# Mutating a minibinder against PTS sugar transporter subunit IIA

A histidine on a strand of the target, with arginines and a largely nonpolar helix nearby, marked the binding site. The target was PTS sugar transporter subunit IIA from a Myxococcota bacterium, and the binder was a 65-residue minibinder. All structures and binding effects here were model predictions, and experiments might show otherwise.

Target sequence: MNLRKVLKKSNICVNLSGKDKPAVLGELLDVIMAGGAVKDRDAAYRALIEREEKMSTGMELGIAIPHARTDAVSDLQVAIGVHPTGIDFNSLDGAPCRIFIMTLAPTGRAGPHIQFIAAMSGIFSDPQKRESILNAKSAGEALSVLL

Starting binder: RKKKALKVEEDIPPGLRIVVFKEGKITFYLIYNEKSDKWILIEEDEDGDLYISFISEEEAEELLQ

That histidine, His67, met Leu50 on the binder's fourth strand. Along the same strand, Asp49 paired with target Arg51 and Lys54, while Tyr51, Ile52 and Phe54 reached target Met55, Met59 and Leu61, respectively. The binder's other strands lay against the target's helical stretch from Ile114 to Ser125. Each round tested mutations on the running best, initially this starting design.

Round 1. L16E with I40L was expected to improve binding, and the pair became the running best. On the binder's first strand, Leu16 had rested on target Ala118, which Glu16 only grazed. On the third, Leu40 kept the contact Ile40 had made with target Ser121 but lost Phe124. Binder Phe54 gained target Ser125, while some packing disappeared elsewhere. These contacts did not explain the gain, and neither mutation was tested alone.

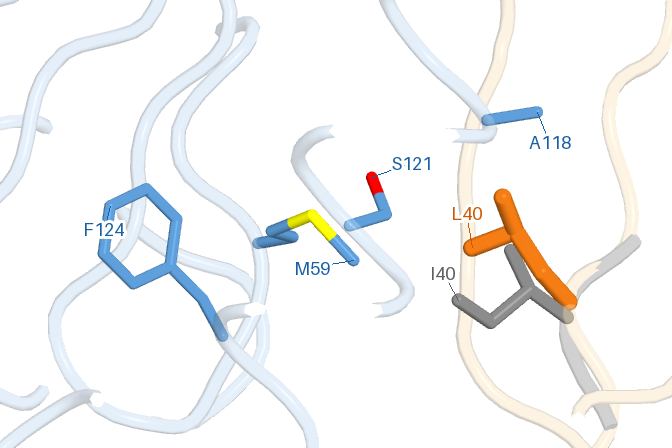
I40L is shown with the old side chain in gray, the new one in orange, and target Met59, Ala118, Ser121 and Phe124 in blue. Only one of the repeated predictions is pictured each time, with dashes for its possible hydrogen bonds; some don't hold up in repeat predictions, and the text doesn't count them.

Round 2. Following V8T, S36T and S53R, the modelled complex showed improved binding, and all three were carried forward. In a binder loop, Thr36 preserved serine's hydrogen bond to target Ser125 and added contact with Asp126. Position 8 made no lasting contact, and position 53 still only brushed target Met59 and Leu92. Threonine's extra methyl group at 36 was a plausible contributor, though it was never isolated.

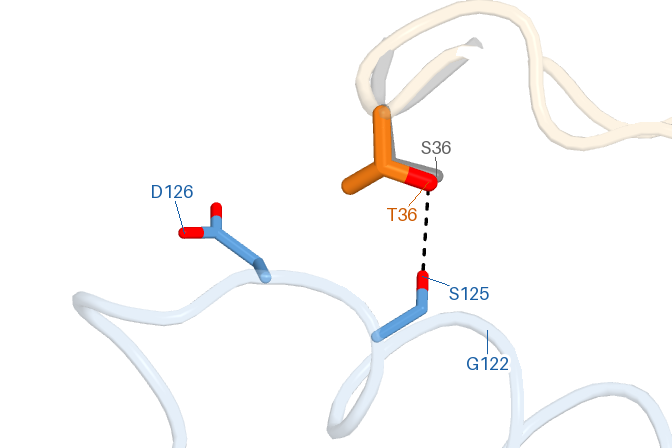
S36T is shown beside target Gly122, Ser125 and Asp126.

Round 3. The variant with K38S and F54W was predicted to be affinity-preserving, so the running best stayed. On the binder's third strand, Ser38 hydrogen-bonded to target Ser125, where lysine had simply leaned. Trp54 kept phenylalanine's contacts with target Met59, Leu61 and Ser125, lost Glu60, and reached Ile63, Ser121 and Phe124. The larger ring spread further, with no net benefit in this pairing.

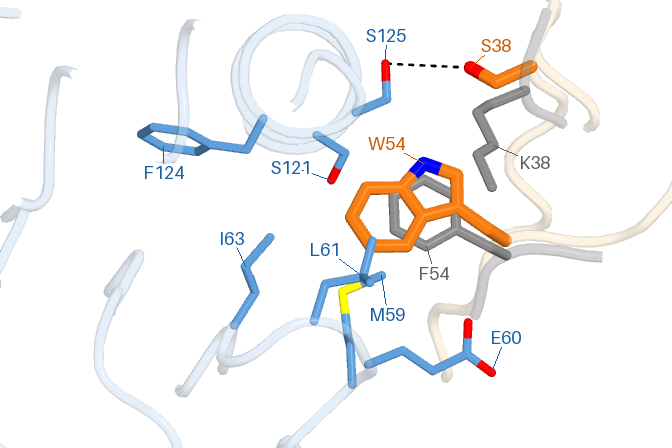
F54W and K38S are shown with target Met59, Leu61, Ile63, Phe124 and Ser125.

Round 4. For I31V, the predicted call was essentially no change in binding, and it was not kept. Valine is one carbon smaller than isoleucine, yet it still reached target Ala118 from the binder's second strand. Either of these similarly branched side chains apparently sufficed against that small nonpolar residue.

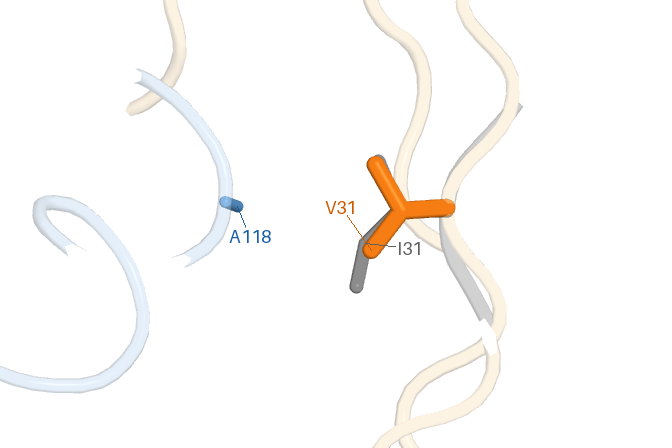
I31V is shown opposite target Ala118.

Round 5. E16K with F54L was expected to weaken binding and was set aside. Binder Lys16 settled against target Ala118 more closely than glutamate had. Leu54 touched target Phe124 but gave up the ring's contacts with Met59, Glu60, Leu61 and Ser125. Losing a broad aromatic surface over the target loop probably hurt, although the charge reversal at binder position 16 could also have contributed.

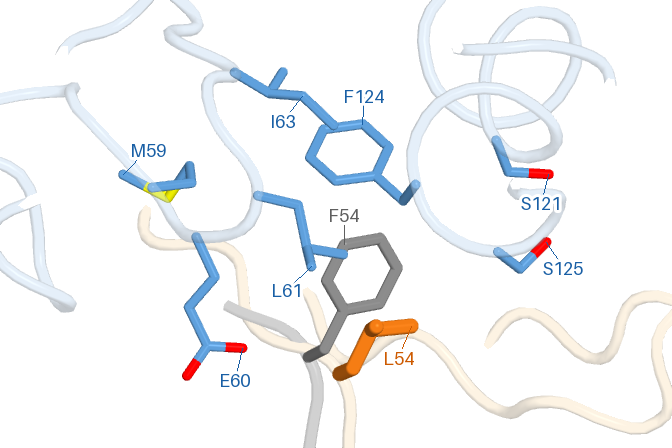
F54L is shown among target Met59, Glu60, Leu61, Phe124 and Ser125.

Round 6. Following L50Q and Y51T, the modelled complex showed severely impaired binding, and both were dropped. Binder Gln50 retained the backbone hydrogen bonds to target Arg51 and His67 and added a bond to His113, but lost leucine's packing against Ile114. Thr51 kept target Met55 while losing tyrosine's contact with Arg51. A new hydrogen bond seemingly could not repay the lost packing, perhaps because a polar group must shed water to enter an interface.

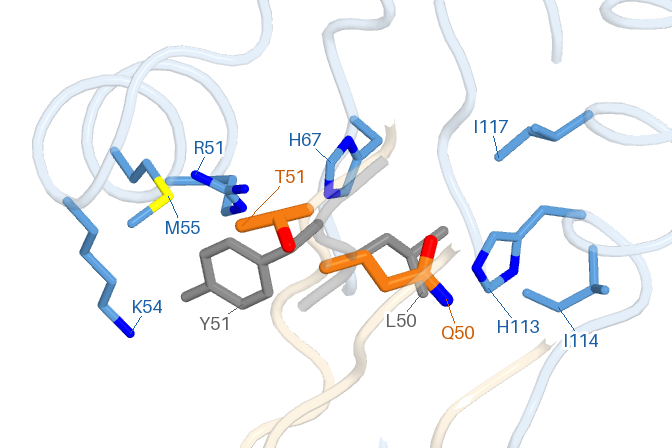
L50Q and Y51T are shown with target Arg51, Met55, His67, His113 and Ile114.

Round 7. The I12V and K38S variant was computed to be affinity-preserving and was not adopted. Binder loop residue 12 traded glancing contacts with target Gln115 and Ala118 for an equally faint one with Met1. Ser38 only skimmed target Ser125 this time, suggesting that lysine's packing there was not essential.

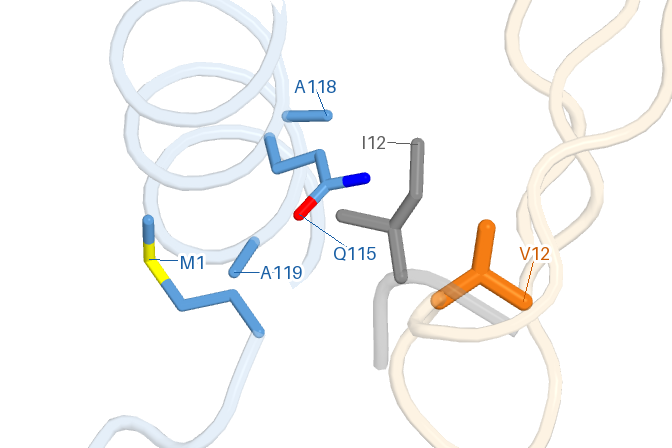
I12V is shown near target Met1, Gln115, Ala118 and Ala119.

Round 8. For E9M, K38S and F54W together, the prediction was about the same binding, leaving the running best in place. Binder loop position 9 had no stable contact as either glutamate or methionine. Ser38 again bonded to target Ser125, and Trp54 again extended to Ile63, Ser121 and Phe124. Both contacts and outcome echoed round 3, so Met9 appeared to add nothing.

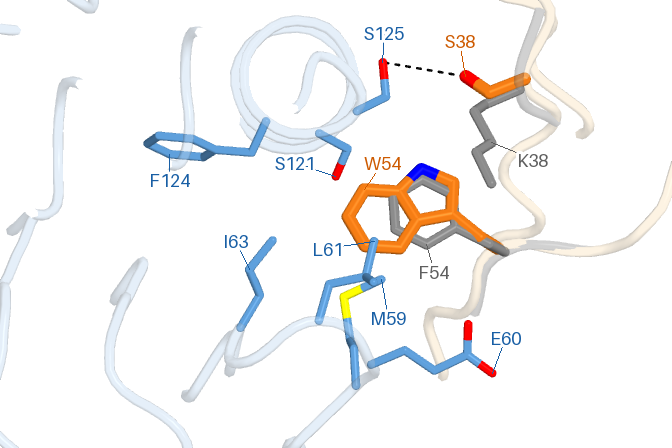
F54W and K38S are shown against target Met59, Ile63, Ser121, Phe124 and Ser125.

Round 9. E10P was expected to leave binding as it was, and it was not retained. Neither glutamate nor proline at this binder loop position engaged the target steadily. Proline restricts the backbone, but the loop seemed to tolerate both that restriction and the loss of a charge.

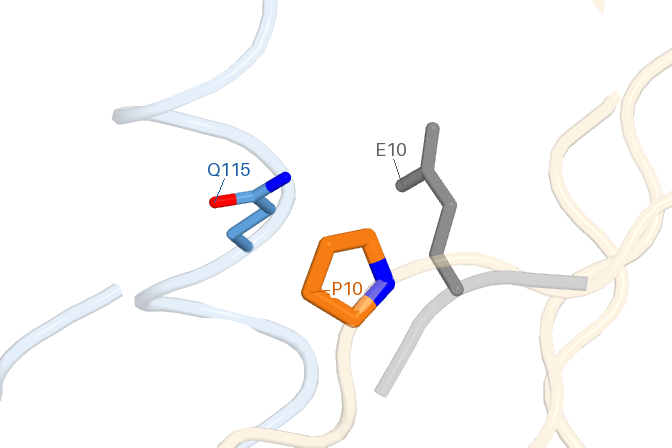
E10P is shown with target Gln115.

Round 10. Following I12A, the complex showed improved binding in the model, making this the running best. Binder Ala12 itself merely grazed target Gln115 and lost isoleucine's faint contact with Ala118. The gains lay elsewhere: binder Pro13 met target Ala118, binder Ile42 met target Ile117, and the backbone of binder Gly48 hydrogen-bonded to target Arg69. Trimming the loop side chain may have let the binder seat more closely.

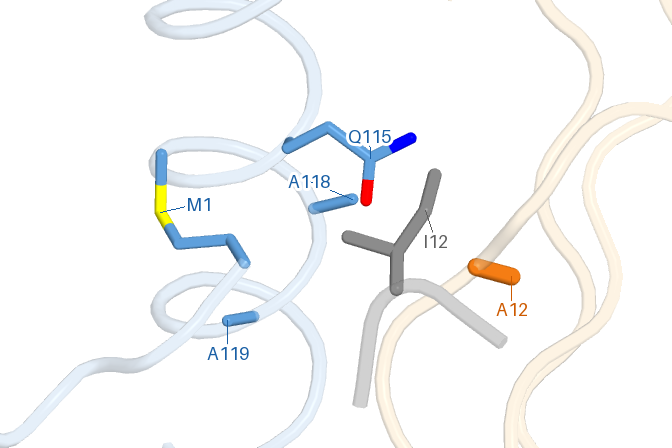
I12A is shown near target Met1, Gln115, Ala118 and Ala119.

Round 11. The variant carrying I18A, K38L and G48E was predicted to be affinity-lowering and was discarded. On the binder's fourth strand, Glu48 replaced glycine's backbone bond to target Arg69 with a salt bridge and also reached Thr107 and Gly108. Leu38 still lay against target Ser125. However, Ala18 lost a light touch on target Ala118, and binder Asp11 and Pro13 let go of the helix. The new charge pair evidently did not outweigh the combined costs.

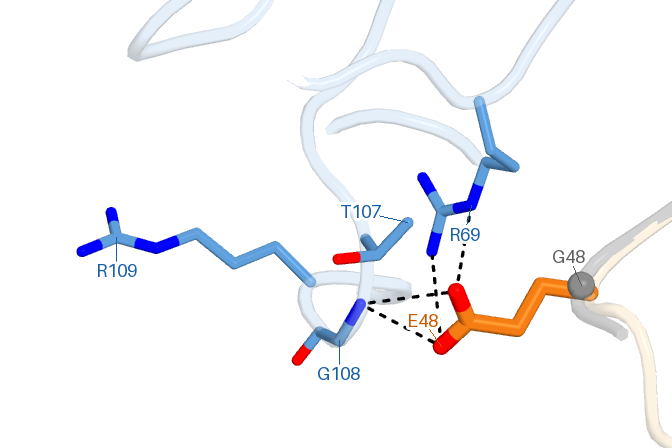
G48E is shown beside target Arg69, Thr107, Gly108 and Arg109.

Round 12. For N33H, E44K and R53D, the predicted call was little effect on binding, and none was kept. On the binder's second strand, His33 hydrogen-bonded to target Ser121 and the Gly122 backbone, where asparagine had hardly made contact. Lys44 lost glutamate's salt bridge to target Arg69, and Asp53 put a negative charge near target Glu60. Binder Asp49 and Lys38 picked up salt bridges to those same residues, so gains and losses may have cancelled.

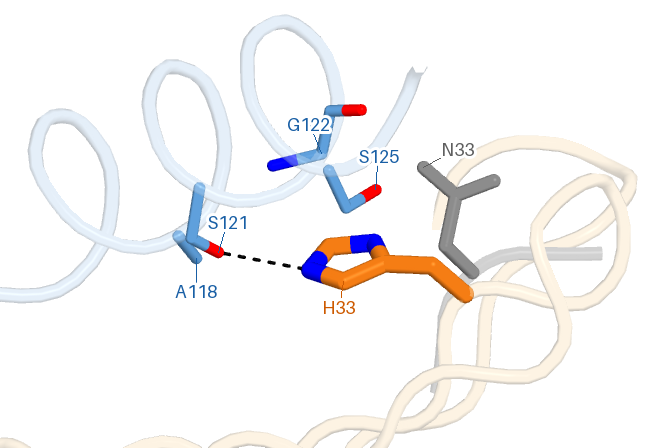
N33H is shown with target Ala118, Ser121, Gly122 and Ser125.

Round 13. E44D was expected to leave binding about the same, so the running best kept its glutamate. The shorter aspartate still formed the salt bridge from the binder's third strand to target Arg69. Arginine's long, flexible side chain could presumably accommodate either acid.

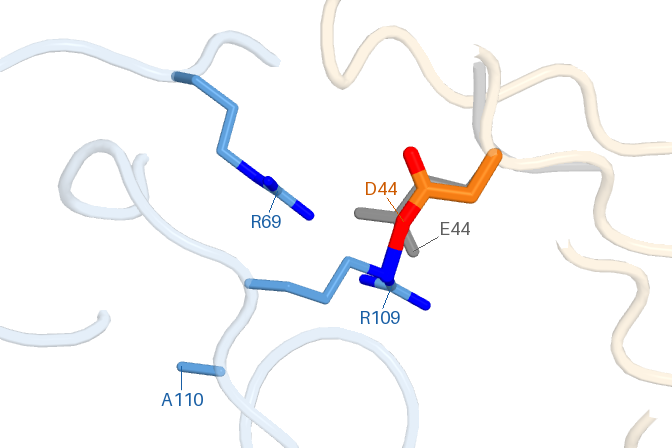
E44D is shown beside target Arg69, Arg109 and Ala110.

Round 14. Following N33H, T36L and D49E, the computed complex showed impaired binding, and the running best stood. Binder His33 again bonded to target Ser121. Leu36 touched target Leu61 and Ser125 but, lacking a hydroxyl, lost threonine's hydrogen bond. Glu49 kept the salt bridge to target Lys54 without aspartate's packing against Arg51. Since His33 had been tolerated in round 12, the other two mutations were the likelier causes.

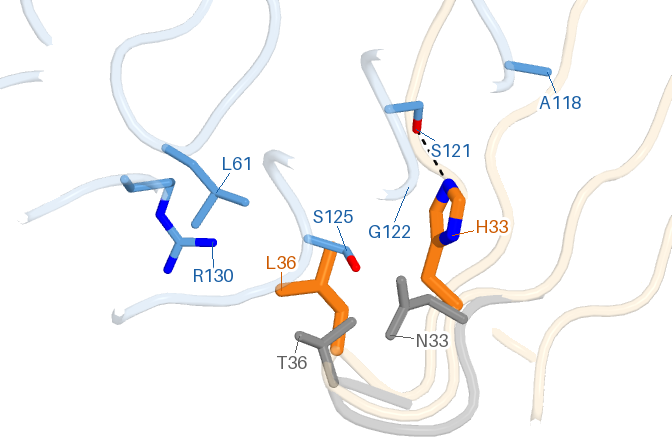
T36L and N33H are shown near target Leu61, Ser121 and Ser125, with the old binder laid onto the new pose.

Round 15. The E16R, E44K and L50R variant was predicted to be strongly affinity-lowering and was rejected. Binder Arg16 gained hydrogen bonds to target Ala118 and Ser121, while Lys44 again forfeited the bridge to Arg69. Arg50 kept its backbone bonds but left target Ile114 and brought a positive charge close to Arg69. Given that E44K had been tolerated in round 12, lost packing and repulsion at position 50 offered the likeliest explanation.

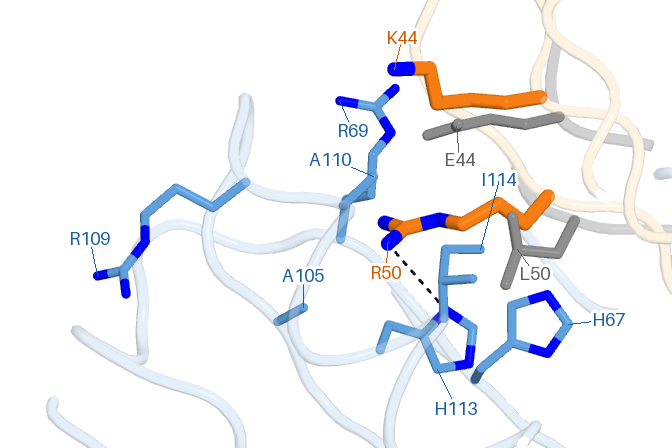
L50R and E44K are shown with target His67, Arg69, Ala110, His113 and Ile114.

Round 16. For D11E, I31L and R53L, the prediction was greatly reduced binding, and nothing was carried forward. Binder Glu11 lost the backbone hydrogen bond that Asp11 had made to target Gln115, and nearby Pro13 came off Ala118 and Ala119. Leu31 still met target Ala118, Leu53 lost only marginal contacts, and binder Lys35 lost its salt bridge to target Asp126. The same losses at positions 11 and 13 had been tolerated in round 12, so the contacts did not fully explain a drop this large.

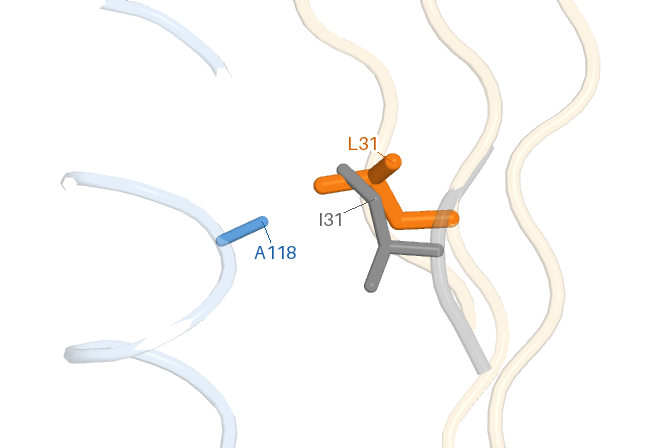
I31L is shown opposite target Ala118.

Round 17. T27I with F54W was expected to improve binding, and this became the running best. Position 27, on the binder's second strand, had no lasting target contact before or after. Trp54 kept all of phenylalanine's partners, this time including target Glu60, and added Ile63 and Ser121. Because tryptophan had brought no gain alongside K38S, its benefit may have depended on retaining Lys38. Alternatively, Ile27 may have helped by stabilizing the binder's sheet.

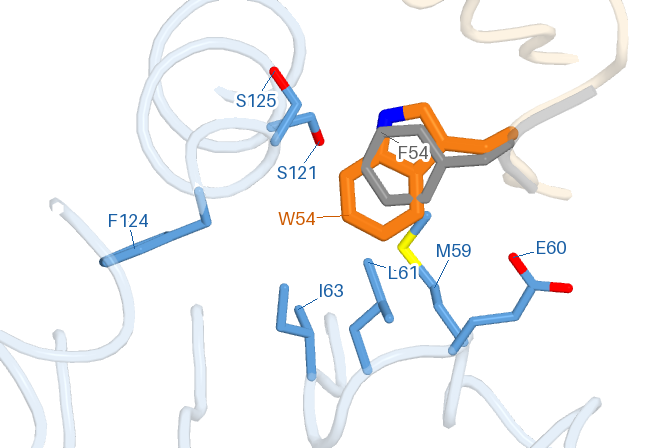
F54W is shown among target Met59, Glu60, Leu61, Ile63, Ser121 and Ser125.

Round 18. Following L40M, E44N and L50E, the modelled complex showed weaker binding, and the mutations were dropped. Binder Met40 added contact with target Met59, while Asn44 lost the salt bridge to Arg69. Glu50 took over that bridge and bonded to target His113, but surrendered leucine's packing against His67, His113 and Ile114. Binder Trp54 also lost target Glu60 and Leu61. Even a complementary charge seemed a poor substitute for leucine here.

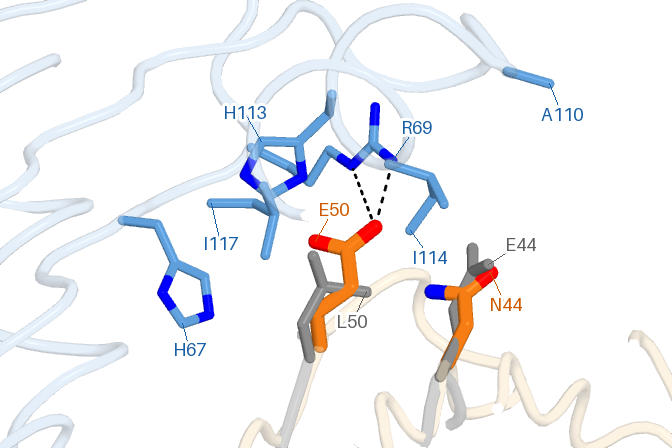
L50E and E44N are shown with target His67, Arg69, His113 and Ile114.

The best design overall came from round 17. It carried V8T, I12A, L16E, T27I, S36T, I40L, S53R and F54W, and was predicted to bind far better than the start, with a confidently modelled interface.

Final binder: RKKKALKTEEDAPPGERIVVFKEGKIIFYLIYNEKTDKWLLIEEDEDGDLYIRWISEEEAEELLQ

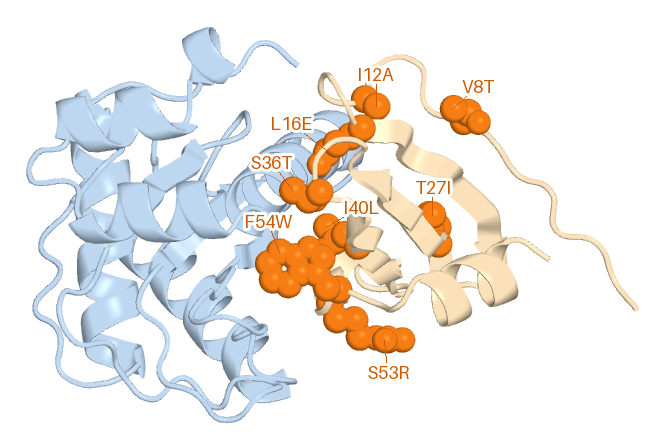
The whole final complex is shown with the target in pale blue, the binder in pale orange, and side chains that differ from the start as orange spheres.

The predictions favored an interface carried by the binder's fourth strand: leucine at 50 against target His67, His113 and Ile114, and a large aromatic at 54 over the target's Met59 to Ile63 loop. Asp49, Tyr51 and Ile52 completed that strand's contacts, though none was tested alone. Along the target helix, the preferred design placed nonpolar side chains at binder positions 13, 31, 40 and 42, with a small residue at 12 and threonine at 36 to bond with target Ser125. Either acid at binder position 44 suited target Arg69, although that bridge appeared replaceable.

The models argued most consistently against polar or charged residues at binder position 50, and also disfavored variants that shrank the ring at 54 or removed the hydroxyl at 36. Those warnings were inferred from combined mutations, but they suggested a common lesson: at this site, preserve close nonpolar packing before adding hydrogen bonds or salt bridges.